# Shaping a minibinder for a type III secretion chaperone

The binder covers an exposed strand edge and the neighbouring helices and loops of a type III secretion system chaperone from Hyphomicrobiales.

Target sequence: MQSVDEALEAIRVLAGLPRLALDGDGQVELIFDKTIRVAIAKIDAGSFELYTELPGLGQDLDRDVLVRLMTANYLGEATGPGRLMLDPRDRVVCYGQRVEVGPLDAAQLEATLLGFMKYVAFLRSEDAAALIRGPREAEAAAPAGDLMIRI

Starting binder, 91 residues: DDDAEVVIEVEEDDDGRRRIRIEIDDEAAEALVEEAAEDPRSRLRLKILLRGYSAAGDGGRELRERLNRILDEAEIPEEEKAMLRELLAAV

The two are predicted to dock like this:
């Protein structure tokens, strides 16, 4: 695709979001099921960022949690083509992926969006909480026995 | 019907930030399932919607259950139903 504006038009059509448009700061926020906020932010004419806050991962950022956040980024093993990062203003943990539109066609843009959302769902899950915050956080969030019985 | 839309609300808050609420009622869900039987773009819409809801914990499970009930009652060829059941399960 030749521009972010062209990619936004493709998203409007393919995802059925005809009202999707950037604001005066080059951003828009999508809100799924009243709670999940995914931002689209234009970087320049040929690239944008997809990102979301992960408040469940960012509580009480001690040294061990920060090391696990860094380890989760290692070679993209838990983050795929995106990355975990801290907002410098308030130290909220975020997940973001930069999208360069030039190499992409419409189908590759679709796959990129679905892949991003897949990682958002994972990073908000109990399994990600166990990986990054430790087993006590995952046990507090999990239904007691369903997973243990099936293993 | 205006109540059958996937996009519920577009707003601009006090900071000037533009927000788009993505929610789906039963009539819109029925229409989307029927469209997805023959339209690959409507299948993409289902995937995006379900993945977004899945990040909200119970929201994704509840939406998947709604979509499967709608699919079971839909007047859609069995081949297309089977494809859509696999699509919903894979999300």

All structures and outcomes here are computed, with predicted complexes judged at their interface, and none is measured. Each design mutates the binder and is compared with the baseline, the best design so far.

## Design 1

Strand residue R21 rests on target I31, and Y53, in the second helix, on target D33. What happens with R21L and Y53I?

Prediction: Binding is reduced, and no reliable pose emerges. Aliphatic side chains may suit these sites poorly, though either mutation could be responsible.

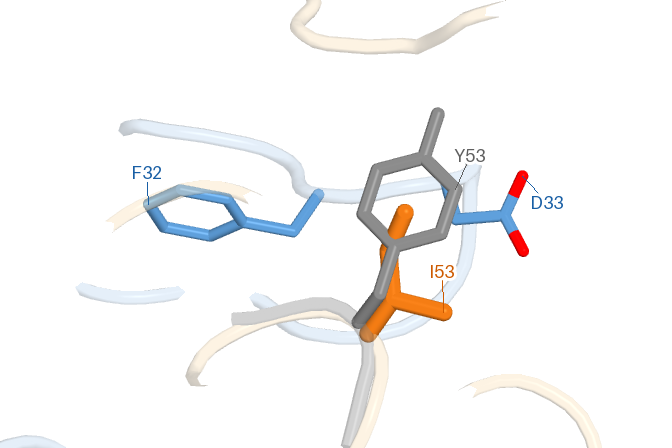
Y53I beside target F32 and D33, with the old side chain gray, the new one orange and target residues blue. In every panel, a dashed line is a polar contact in that particular model; only those that persist from model to model count as bonds in the text.

## Design 2

In the second helix, L44 touches target L14, E110 and L114, while I48 touches target A15 and F32. How do L44I and I48F fare?

Prediction: The design is expected to be a stronger binder and becomes the baseline. I44 loses target L114, but F48 additionally reaches target M117. The ring plausibly fills this hydrophobic patch better, although neither mutation is tested alone.

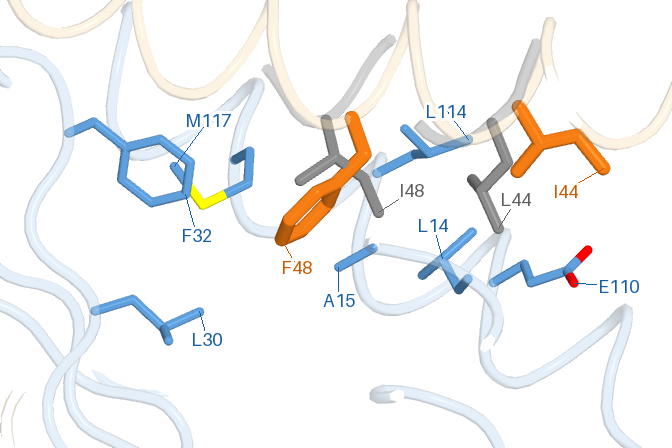
I48F and L44I among target L14, A15, F32, L114 and M117.

## Design 3

Loop residue R18 hydrogen-bonds to the backbone of target A21, and strand residue I20 lies against target L20 and L30. F48 meets target A15, F32 and M117, and A56 meets target I36. What follows from R18K, I20Y, F48L and A56G?

Prediction: Expected affinity falls. Y20 adds contacts, but K18 loses the A21 bond, L48 leaves F32 and M117, and G56 only grazes I36. These losses probably outweigh the gain.

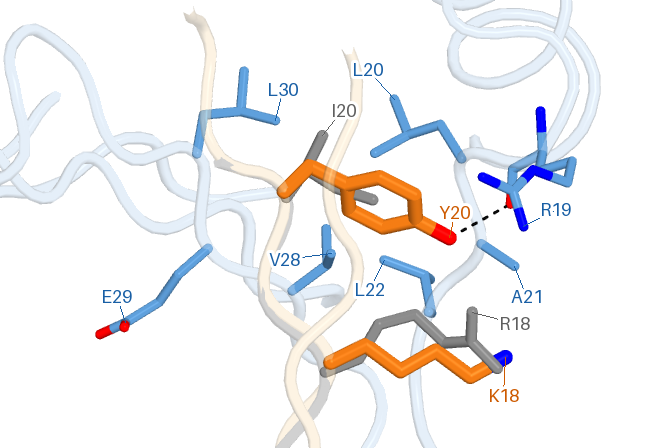
I20Y and R18K near target R19, L20, A21 and L30.

## Design 4

E35, in the first helix, has no lasting target contact, while I44 touches target L14 and E110. What do E35S and a return to leucine, I44L, do?

Prediction: Predicted binding is improved, and both mutations carry forward. S35 stays off the interface and L44 only brushes target E110 and L114. Binder R18 gains a hydrogen bond to the backbone of target R19, but the mutated residues' own contacts offer no explanation.

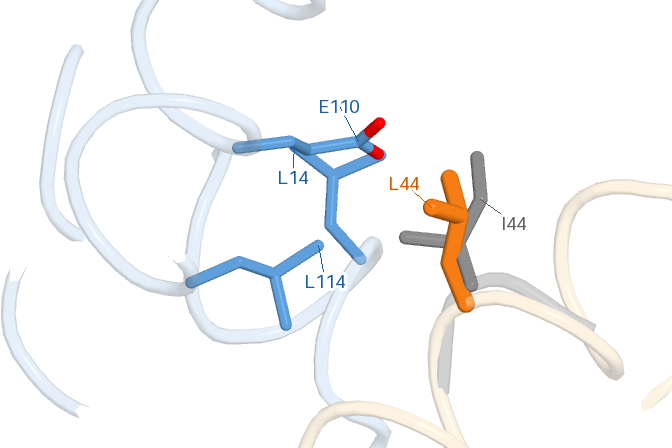
I44L beside target L14, E110 and L114.

## Design 5

Strand residues I20 and I22 cover target L17, L20, V28, L30 and F32. V7 skims target G16 and L17, and G52 skims target F32, I36 and M117. What about V7F, I20E, I22V and G52R?

Prediction: This design comes out far behind, without a dependable pose. Burying two new charges against hydrophobic residues is a likely cause.

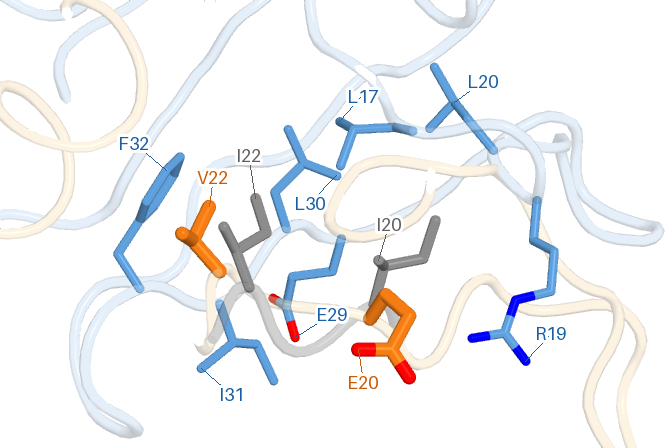
I20E and I22V, overlaid on the earlier pose, near target L17, L20, L30 and F32.

## Design 6

E5 touches target P18, V10 touches target R19, and R17 forms a salt bridge with target D23. G52 makes only glancing contact. How does the combination E5A, V10D, R17H and G52W perform?

Prediction: A much weaker binder is expected. D10 pairs with target R19 and W52 reaches target L30, F32 and M117, but A5 loses contact and H17 loses the salt bridge. Binder F48 also leaves target F32, suggesting that tryptophan crowds it out.

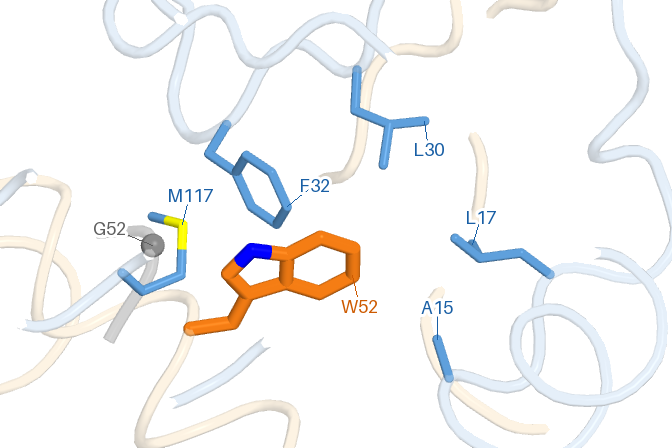
G52W among target L30, F32 and M117.

## Design 7

Helix residue R51 hydrogen-bonds to the backbone of target L114 and touches target M117 and K118. Y53 lies against target F32 and D33. What is the effect of R51S and Y53T?

Prediction: The pair is expected to reduce affinity. S51 keeps only M117, and T53 only D33. Losing the ring's contact with F32 may matter, but the effects cannot be separated.

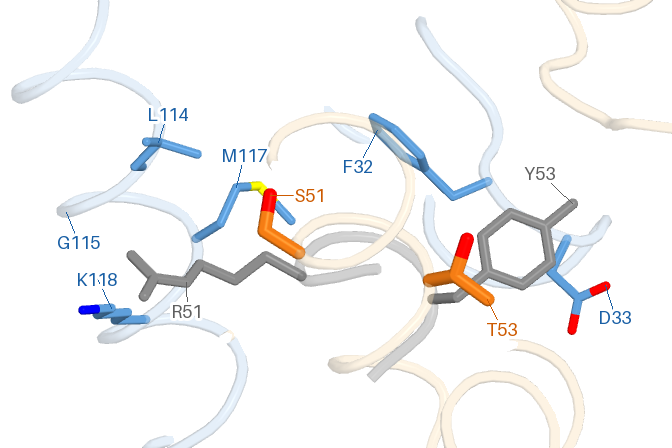
R51S and Y53T near target F32, D33, L114, M117 and K118.

## Design 8

E5, in an early loop, contacts target P18, and Y53 spans target F32 and D33. Where do E5M and Y53K lead?

Prediction: Predicted binding is sharply reduced. M5 loses its contact, while K53 forms a salt bridge with D33 but gives up F32. An exposed charge pair may be a poor substitute for aromatic packing.

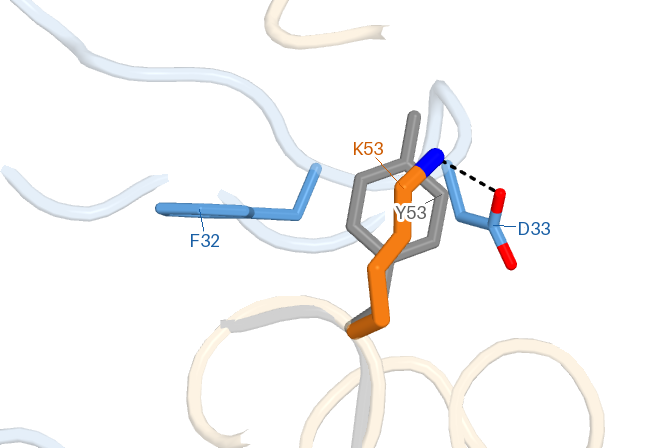
Y53K beside target F32 and D33.

## Design 9

With R21 on target I31 and Y53 on target F32 and D33, how do R21Q and Y53D compare?

Prediction: They fall far behind the baseline. Q21 still touches I31, but D53 abandons F32 and places a negative charge near D33. Repulsion probably compounds the loss of the ring.

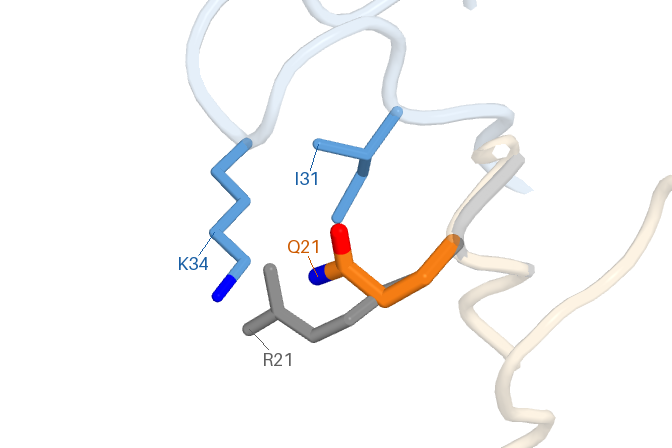
R21Q beside target I31 and K34.

## Design 10

V10 touches target R19, and F48 and Y53 share target F32. A55 sits against target I36 and A121, with a backbone hydrogen bond to target R124. What comes of V10D, F48I, Y53V and A55L?

Prediction: Expected affinity drops steeply, and the binder cannot be placed with confidence. Removing both rings may undo the packing around F32, while leucine may crowd position 55.

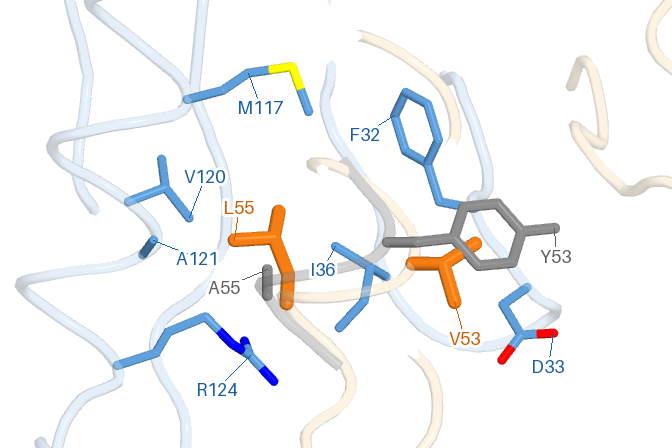
A55L and Y53V near target F32, D33, I36 and A121.

## Design 11

Binder R18 hydrogen-bonds to the backbones of target R19 and A21 and lies against target V28. Its own backbone bonds to target D23 and E29. What does R18G do alone?

Prediction: The design is expected to be a far weaker binder, with no trustworthy pose. Glycine removes the side chain's bonds and probably loosens the loop.

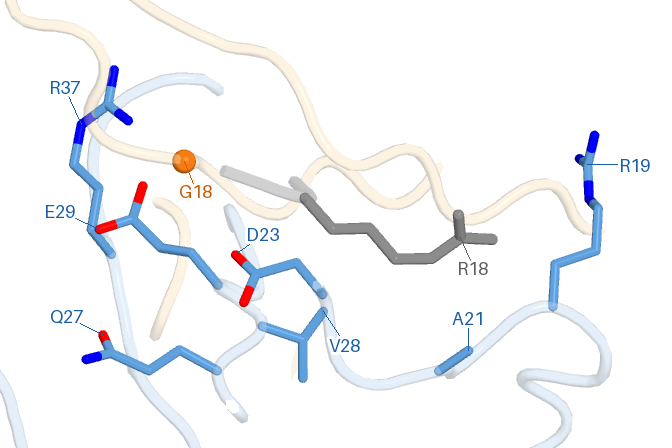
R18G, overlaid on the earlier pose, near target R19, A21, D23, V28 and E29.

## Design 12

R18 bridges the same target loop and strand in the baseline. How does a branched, nonpolar replacement, R18V, behave?

Prediction: Binding is again greatly reduced. V18 touches target D23 and keeps the backbone pairing with target E29, but loses target R19, A21 and V28. Arginine's reach and hydrogen-bond donors appear to be what counts.

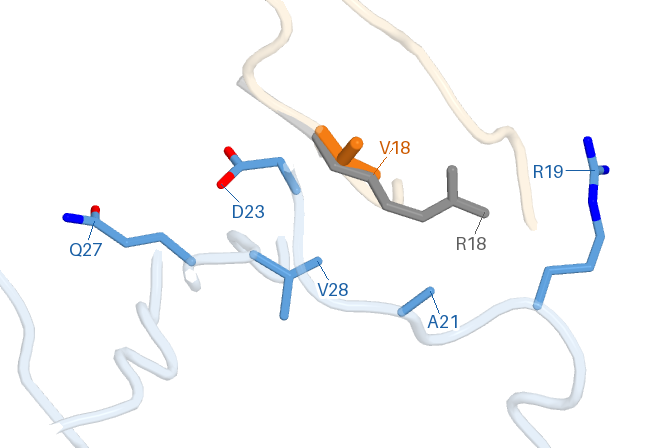
R18V near target R19, A21, D23 and V28.

## Design 13

Binder R17 and R19 form salt bridges with target D23 and E29 respectively, flanking R18 and its bonds to the target backbone. V7 grazes target G16 and L17. What happens with V7W, R17L, R18L and R19S?

Prediction: The design lands far behind, and its pose is uncertain. Losing R18 could suffice, and removing both salt bridges probably adds to the cost.

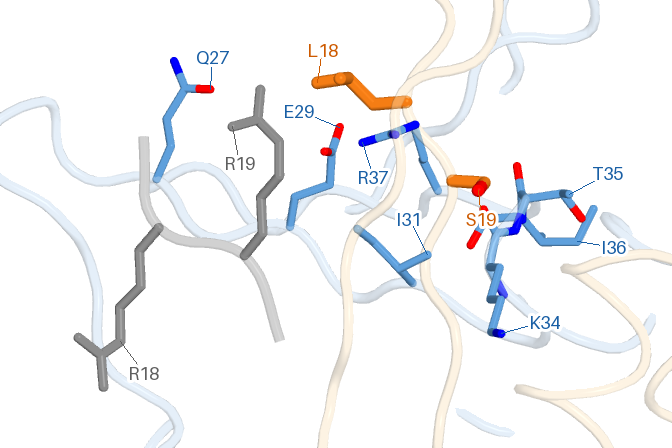
R18L and R19S, overlaid on the earlier pose, near target Q27, E29, I31 and R37.

## Design 14

R51 bonds to the backbone of target L114 and touches target M117 and K118. What does R51A do alone?

Prediction: It is expected to enhance affinity and joins the baseline. A51 touches only M117, while binder Y53 gains a hydrogen bond to the backbone of target D33. Alanine favors helices and removes a positive charge near K118, either of which may help. Design 7's setback may therefore stem from Y53T, though serine is not alanine.

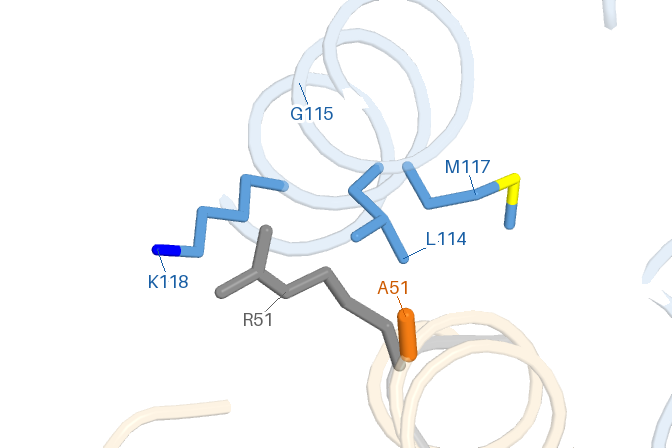
R51A beside target L114, M117 and K118.

## Design 15

R66, in the third helix, has no steady contact with the target. What does R66L bring?

Prediction: Binding is essentially unchanged, so the baseline stays. L66 is also off the interface. Binder Y53 loses its new hydrogen bond, suggesting that this bond alone is not decisive.

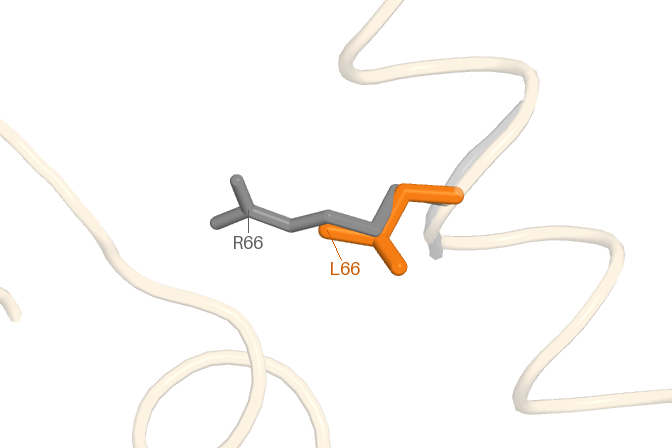
R66L, with no target residue close enough to draw.

## Design 16

Strand residue E23 touches target K34. Helix residue K47 forms a salt bridge with target E110 and touches target L114. How do E23D and K47Y fare?

Prediction: They are expected to reduce affinity substantially. The shorter D23 hardly reaches K34, and Y47 keeps L114 but loses the salt bridge. Both charged contacts may support the interface's rim.

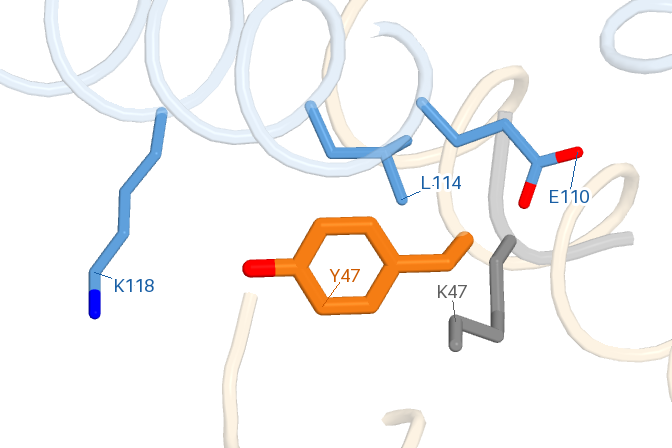
K47Y near target E110, L114 and K118.

## Design 17

F48 lies against target A15, L17 and F32, and A51 against target M117. What results from F48I and A51L?

Prediction: The design comes out far behind. I48 loses L17, while L51 adds target K118. The result fits a preference for a ring at 48 and little bulk at 51, without distinguishing the two.

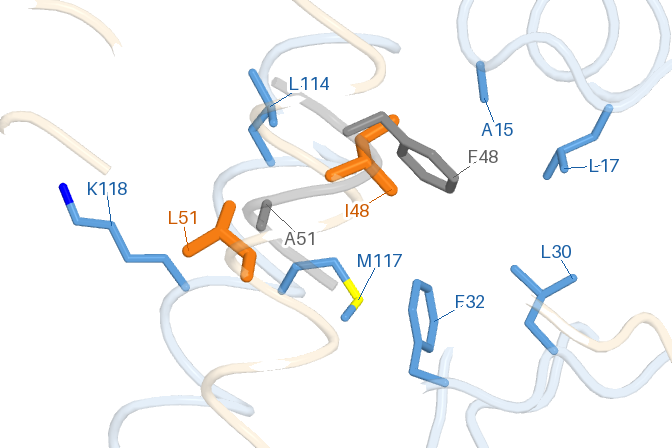
F48I and A51L among target A15, L17, F32, M117 and K118.

## Design 18

E30 and S42 have no steady target contacts, L44 touches target E110, and S54 grazes target A121. What is the effect of E30K, S42G, L44M and S54Q?

Prediction: Predicted binding is improved, making this the baseline. M44 contacts target L14, E110 and L114, while the other three remain peripheral or out of contact. Flexible methionine may fit this surface better, but its contribution is not isolated.

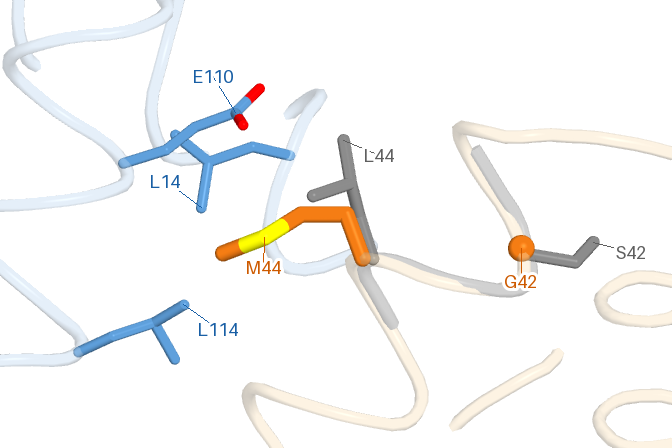
L44M and S42G, with target L14, E110 and L114.

## What the target wants from a binder

Design 18 is the best overall, far ahead of the start in the prediction and with a confidently modelled interface. It carries E30K, E35S, S42G, L44M, I48F, R51A and S54Q.

Final binder: DDDAEVVIEVEEDDDGRRRIRIEIDDEAAKALVESAAEDPRGRMRLKFLLAGYQAAGDGGRELRERLNRILDEAEIPEEEKAMLRELLAAV

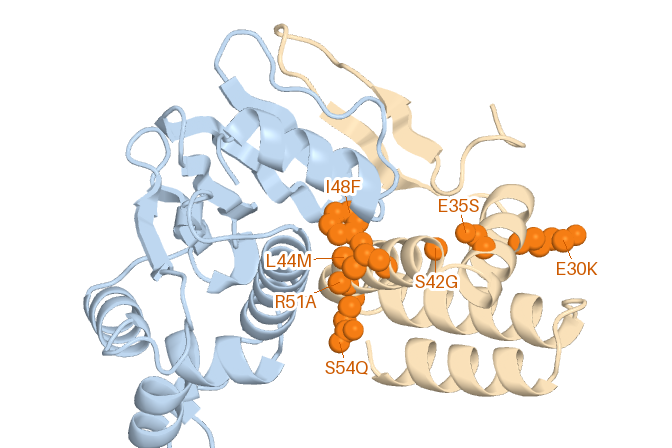
The final complex, with the target pale blue, the binder pale orange and side chains that differ from the start as orange spheres.

The predictions favor a binder strand paired with target E29 and I31, with hydrophobic I20 and I22 covering target L17, L20, V28, L30 and F32. Arginine at binder position 18, bonded to the target's loop backbone, is the clearest requirement.

Along the helix, they favor small alanine at 51 beside target M117. Evidence from combined mutations also supports methionine at 44, phenylalanine at 48 and tyrosine at 53, with both rings against target F32.

The predictions caution against charges on the hydrophobic patch, bulk at 52, an acid near target D33 and removing the salt bridges at the rim. Extra contacts alone do not reliably improve predicted binding.